The target was a beta/gamma crystallin from Actinomycetes, possibly a single domain of the full protein. Its site was a patch of strands and loops on which aromatic and aliphatic side chains lay among polar and charged ones.

Target sequence: MRRTATALGCLALATALPVASAAPAQAAQGTLTVGFQRFENPSGCYTASLWPMSVQNDADTRAVVYSGPDCTGEQVGVVEPGESGVFEFGTSVRID

Starting nanobody (VHH): EVQLVESGGGLVQAGGSLRLSCVASGIIDPNGFTAWYRQPPGNERDWVATIFKDRTFYADSVKGRFTVSRDNAKNTLYLQMNSLEPEDTATYYCWDQKAQIWGQGTLVTVSS

All structures and effects here came from comparing computed models of the complex, and none was measured. Numbering runs sequentially along each chain and follows no antibody scheme.

Initially, the binder's Phe33, Trp47, Phe52 and Phe57 covered the area around target Pro52 and Val86. Its Tyr37, Trp95, Gln100 and Trp102 gathered around target Phe36, while its Gln97 and Lys98 added hydrogen bonds. Each step mutated the template, meaning the best design so far.

Step 1, Phe57Trp in CDR2, came out behind in the prediction. The phenylalanine had rested against target Pro52, Val86 and Glu88. The variant could not be placed reliably, so no new contacts were available to explain the loss.

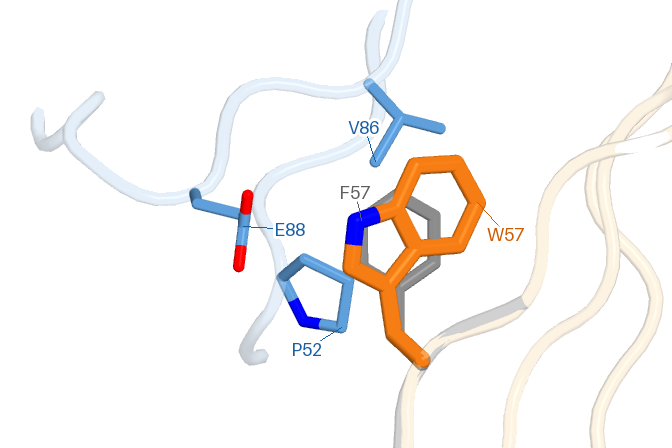
Phe57Trp, laid onto the template's pose near target Pro52, Val86 and Glu88, with the old side chain gray, the new one orange and target residues blue. Only one of the repeated predictions is pictured each time, with dashes for its possible hydrogen bonds; the description keeps to bonds found in a majority of the models.

Step 2 combined Thr50Gln in CDR2 with Gln97Ser in CDR3, and predicted binding was far weaker. The threonine had only grazed target Pro52, whereas binder Gln97 had touched target Thr33 and hydrogen-bonded to target Ser54. No dependable pose emerged. Serine may have been too short for those bonds, or the new glutamine too bulky beside the proline.

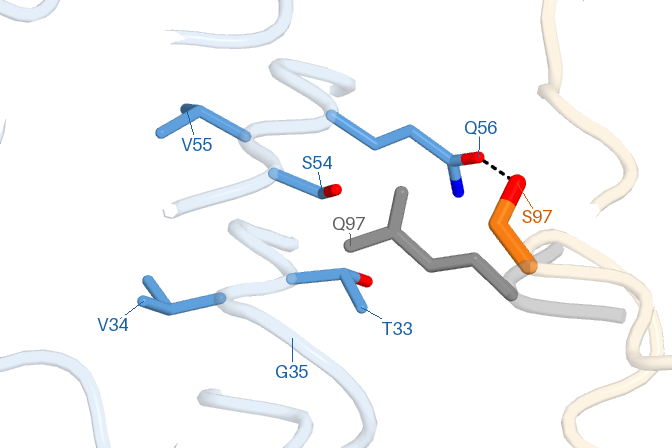
Gln97Ser, with target Thr33, Gly35, Ser54 and Gln56.

Step 3 paired Phe57Trp with Lys98Arg in CDR3 and ranked far higher, becoming the template. The tryptophan kept the old ring's partners, reached target Trp51 and hydrogen-bonded to target Glu88, which a phenylalanine side chain cannot do. The arginine preserved a backbone hydrogen bond to target Arg38 and contact with target Gln56, and added a salt bridge to target Asp58. Binder Gln97 lost its bond to the backbone of target Ser54. Only the arginine distinguished this variant from step 1, so its salt bridge plausibly secured a pose in which the larger ring was useful.

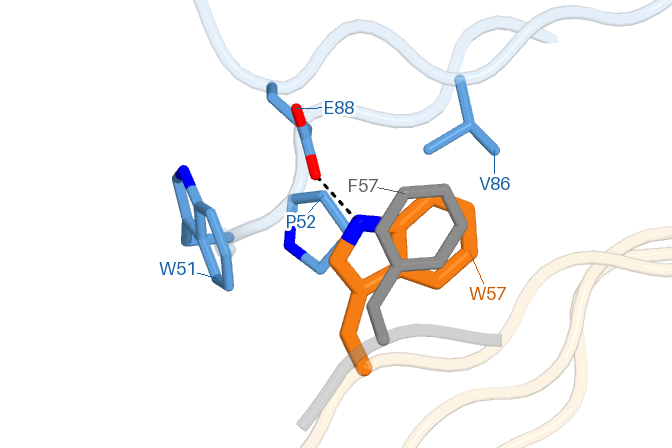
Phe57Trp, with target Trp51, Pro52, Val86 and Glu88.

In step 4, Asp54Thr in CDR2 and Gln100Leu in CDR3 were predicted to diminish binding sharply. Binder position 54 had no consistent partner before or after. The leucine still lay against target Phe36 but lacked the glutamine's contact with target Arg38 and its hydrogen bond to the backbone of target Gly35. Binder Arg98 also lost its backbone bond, and binder Phe33 and Phe52 lost some packing. Neither mutation could be blamed individually.

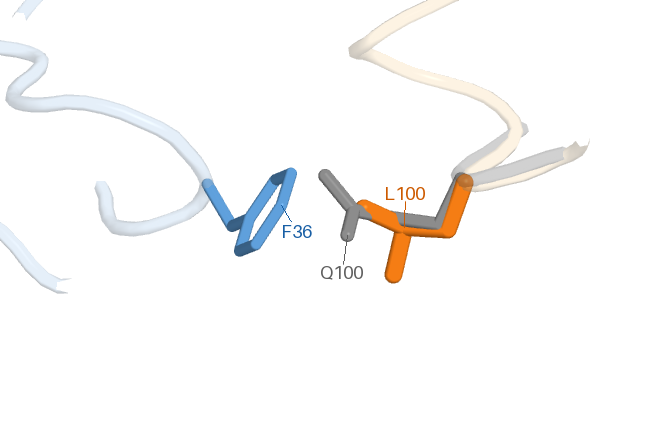
Gln100Leu beside target Phe36, with the old binder laid onto the new pose.

Step 5, Phe33Lys in CDR1 with Trp57Tyr, ranked far lower. The phenylalanine had covered target Leu50, Ser54 and Val86, and the tryptophan had spanned target Trp51 and Glu88. The variant's placement was uncertain, but burying a charge among largely nonpolar neighbors would likely be costly, and tyrosine may not have reproduced the indole's fit.

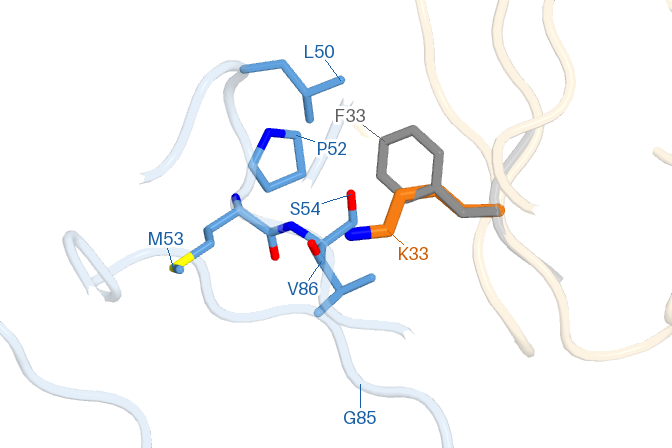
Phe33Lys, laid onto the template's pose near target Leu50, Pro52, Ser54 and Val86.

Step 6 made the single mutation Gln97Met, and predicted binding was much weaker. Methionine touched target Ser54 but lost the glutamine's hydrogen bond to it and the contact with target Thr33. Farther away, binder Trp57 lost its contact with target Trp51 and its bond to target Glu88. Because methionine and glutamine are similar in size, the polar amide was probably what this position needed.

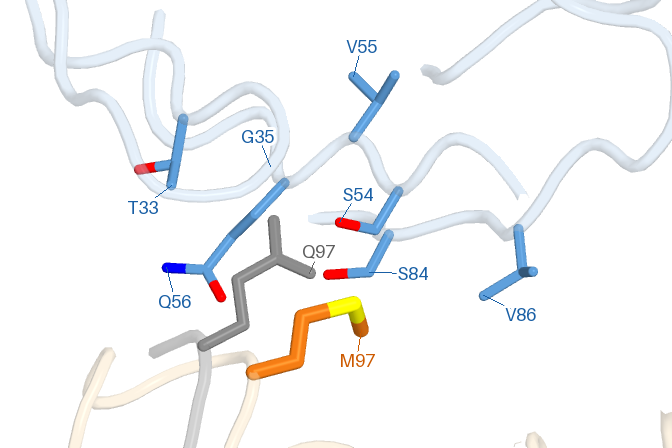
Gln97Met, with target Thr33, Gly35, Ser54 and Gln56.

With Phe52Leu and Trp57Tyr, both in CDR2, step 7 came out far behind in the prediction. Binder Phe52 had lain across target Ser84, Gly85 and Val86. Glycine leaves a strand's backbone exposed, which may suit a flat ring better than a branched leucine. However, the variant had no reliable pose, and the tyrosine could also have contributed.

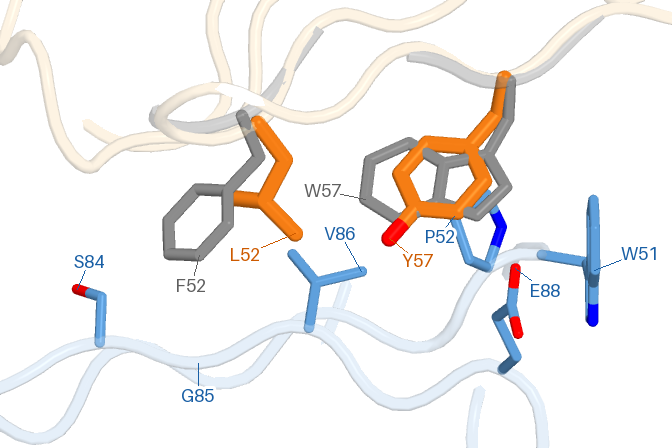
Trp57Tyr and Phe52Leu, laid onto the template's pose near target Trp51, Pro52, Gly85, Val86 and Glu88.

Step 8 introduced Arg55Glu in CDR2 with Arg98Lys and ranked much lower. The binder adopted a different pose, in which the lysine had no steady partner and the salt bridge to target Asp58 was gone. Binder Arg55 had brushed target Val86 and Glu88, while the glutamate brushed target Ser84. Repulsion from target Glu88 was one possible cause, and the return to the tryptophan and lysine pairing of step 1 was another.

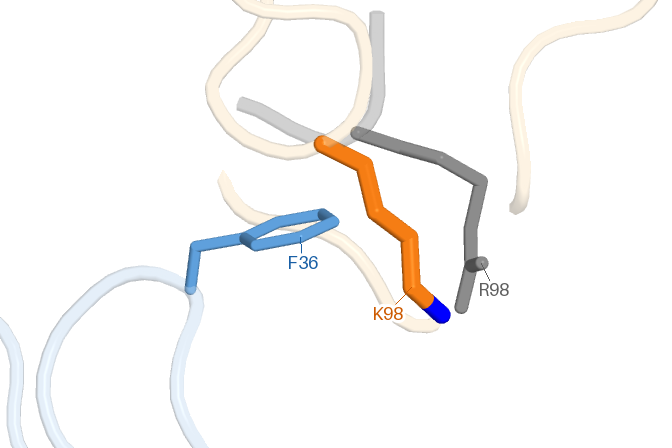
Arg98Lys and target Phe36, with the old binder laid onto the new pose.

Phe33Tyr and Thr50Ser, in step 9, were predicted to diminish binding greatly. In the template, the threonine touched target Pro52 and the phenylalanine sat against target Leu50, Ser54 and Val86. An added hydroxyl may have been hard to accommodate on that ring, though two mutations and an uncertain pose left the cause open.

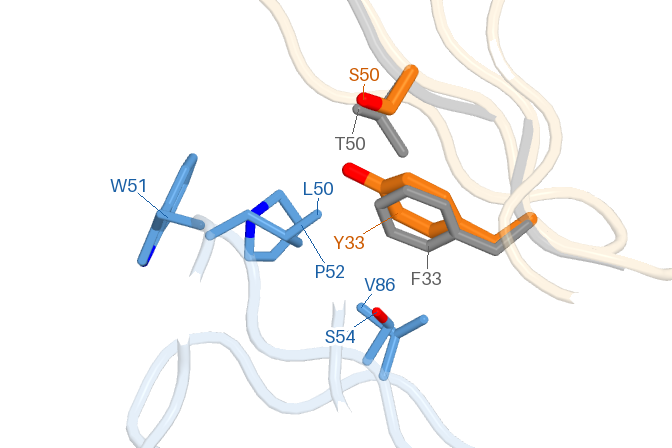
Phe33Tyr and Thr50Ser, laid onto the template's pose near target Leu50, Pro52, Ser54 and Val86.

Step 10, Phe52His alone, gave far weaker predicted binding. The histidine hydrogen-bonded to target Ser84 and touched target Gln56, abandoning target Gly85 and Val86. The pose shifted, moving the binder's framework Tyr37 from target Phe36 to target Trp51 and Pro52. A smaller, polar ring apparently could not replace the phenylalanine's packing, even with a new hydrogen bond.

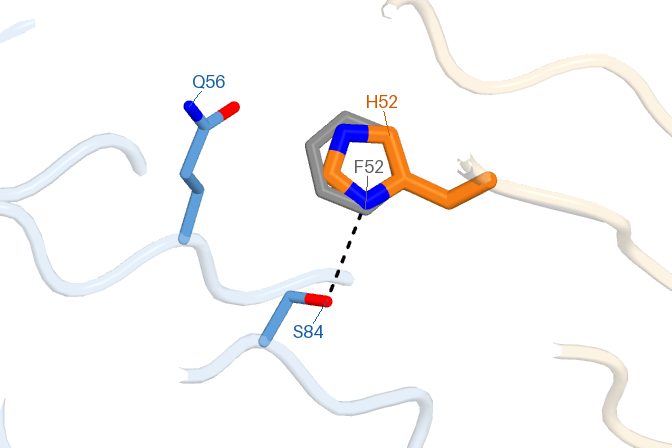
Phe52His near target Gln56 and Ser84, with the old binder laid onto the new pose.

Step 11 joined Thr34Met in CDR1 to Gln100Leu and came out ahead in the prediction, so both entered the template. Binder position 34 made no steady target contact in either form. The leucine lay against target Thr33, Phe36 and Arg38. It could not keep the glutamine's bond to the backbone of target Gly35, but binder Gln97 now bonded there and to the backbone of target Ser54. This handover may have made a nonpolar residue affordable. The contrast with step 4 suggested that Asp54Thr had hurt, that Thr34Met helped indirectly, or both.

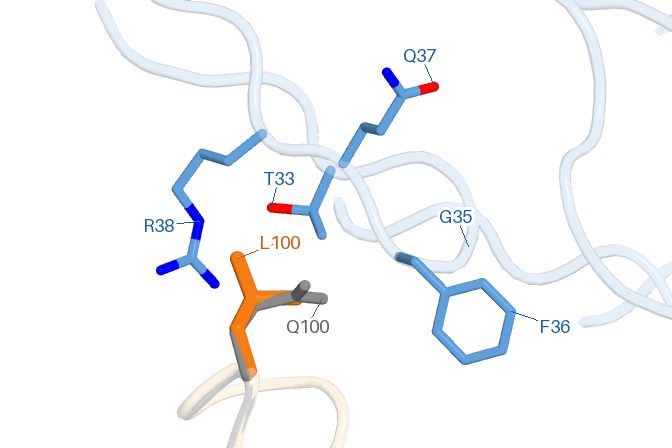
Gln100Leu, with target Thr33, Gly35, Phe36 and Arg38.

In step 12, Phe33Leu with Phe52Tyr ranked far lower. The leucine kept target Val86 but lost target Leu50 and Ser54. The tyrosine left target Gly85 and Val86 and hydrogen-bonded to target Glu83 and the backbone of target Ser84. Binder Lys53 gained a salt bridge to target Glu83, while binder Trp57 came away from target Trp51 and Pro52. Again, new polar contacts seemed not to repay lost packing.

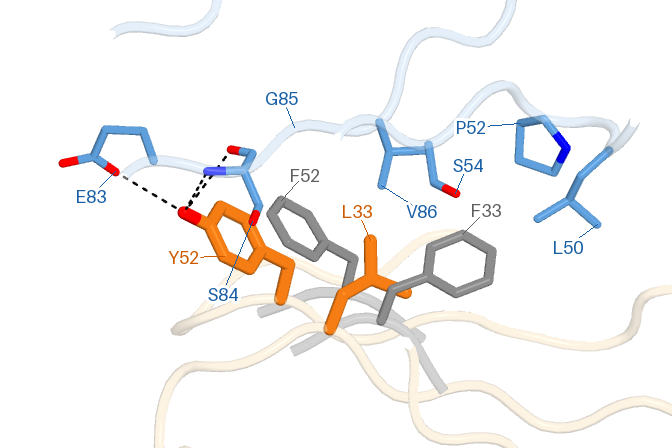
Phe52Tyr and Phe33Leu, with target Leu50, Ser54, Glu83, Ser84 and Val86.

Predicted binding was also much weaker in step 13, with Phe52Ala and Arg98Gly. These removed the ring over target Gly85 and the side chain that paired with target Asp58. No trustworthy pose remained, and either truncation might have been enough.

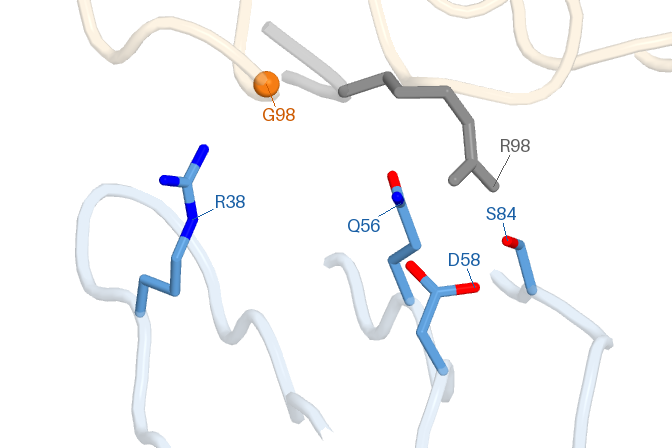
Arg98Gly, with target Arg38, Gln56, Asp58 and Ser84.

Step 14, Phe52Gly with Leu100Phe, fell far behind in the prediction. Glycine offered no side chain to cover target Ser84, Gly85 and Val86, and phenylalanine may have crowded the leucine's place beside target Phe36 and Arg38. The complex was too uncertain to confirm either idea.

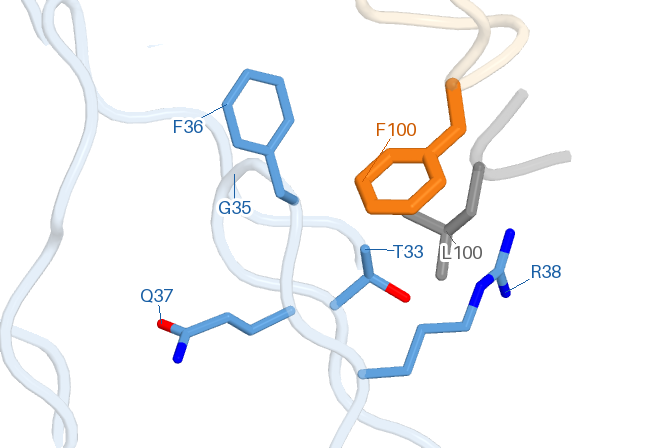
Leu100Phe, with target Thr33, Gly35, Phe36 and Arg38.

Step 15 brought Thr50Leu together with Phe52Leu and ranked much lower. It added bulk where threonine had met target Pro52 and removed the ring from target Gly85. The binder could not be positioned with confidence, as had happened when each position was changed similarly in steps 2 and 7.

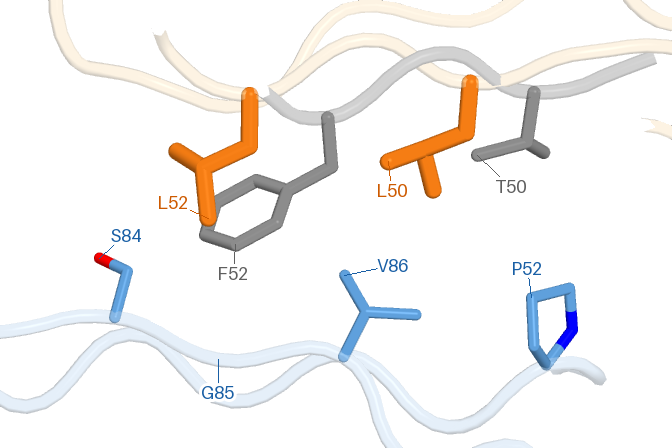
Phe52Leu and Thr50Leu, with target Pro52, Ser84, Gly85 and Val86.

In step 16, Thr50Ser alone was predicted to boost binding and was kept. Lacking threonine's methyl group, serine only skimmed target Pro52, and binder Phe33 gained contact with that proline, while binder Leu100 lost target Thr33. The smaller residue may have let the neighboring ring settle closer. This pointed to Phe33Tyr as the likelier problem in step 9, although the template had since changed.

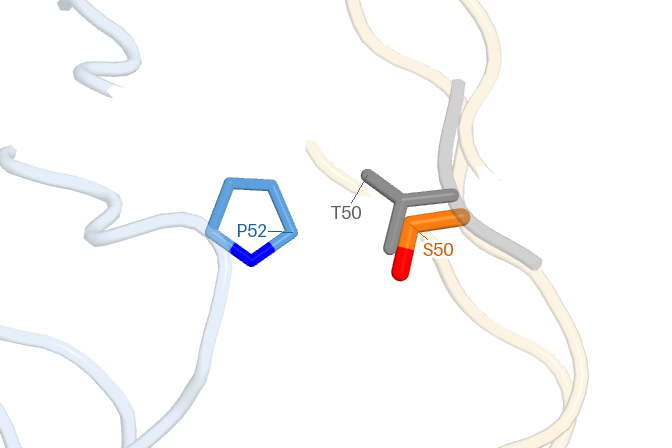
Thr50Ser, with target Pro52.

This was the best design overall. It carried Thr34Met, Thr50Ser, Phe57Trp, Lys98Arg and Gln100Leu, had a confidently modelled interface, and showed far stronger predicted binding than the start.

Final sequence: EVQLVESGGGLVQAGGSLRLSCVASGIIDPNGFMAWYRQPPGNERDWVASIFKDRTWYADSVKGRFTVSRDNAKNTLYLQMNSLEPEDTATYYCWDQRALIWGQGTLVTVSS

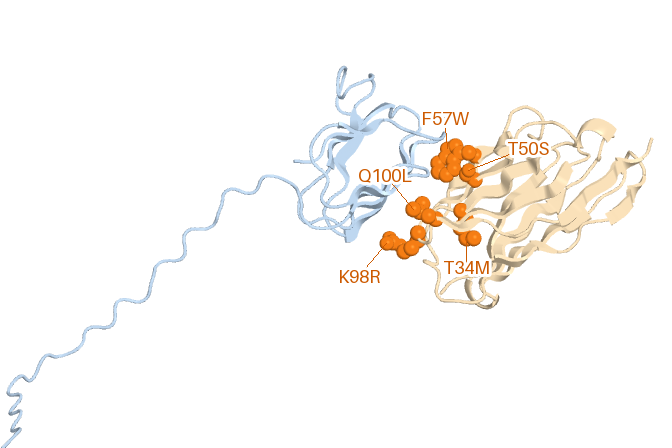
The final complex, with the target pale blue, the binder pale orange and side chains that differ from the start as orange spheres.

Against this target, the predictions favored an aromatic face supported by a few polar contacts. On the binder, that meant Phe33 over target Leu50, Pro52 and Val86, Phe52 across the strand at target Gly85, and Trp57 between target Trp51 and Glu88. The tryptophan was favored only alongside binder Arg98, which reached target Asp58. Binder Gln97 supplied hydrogen bonds to target Gly35 and Ser54. Binder Tyr37, Trp95 and Trp102, which were never varied, surrounded target Phe36 together with binder Leu100, itself favored only in the company of Met34. Binder position 50 did best with a small serine.

The changes to avoid, several of them tested only in pairs, were replacing either phenylalanine with a smaller or more polar residue, enlarging position 50, removing the amide at 97 and shortening the arginine at 98. The predictions did not reward new hydrogen bonds or salt bridges gained at the expense of aromatic packing.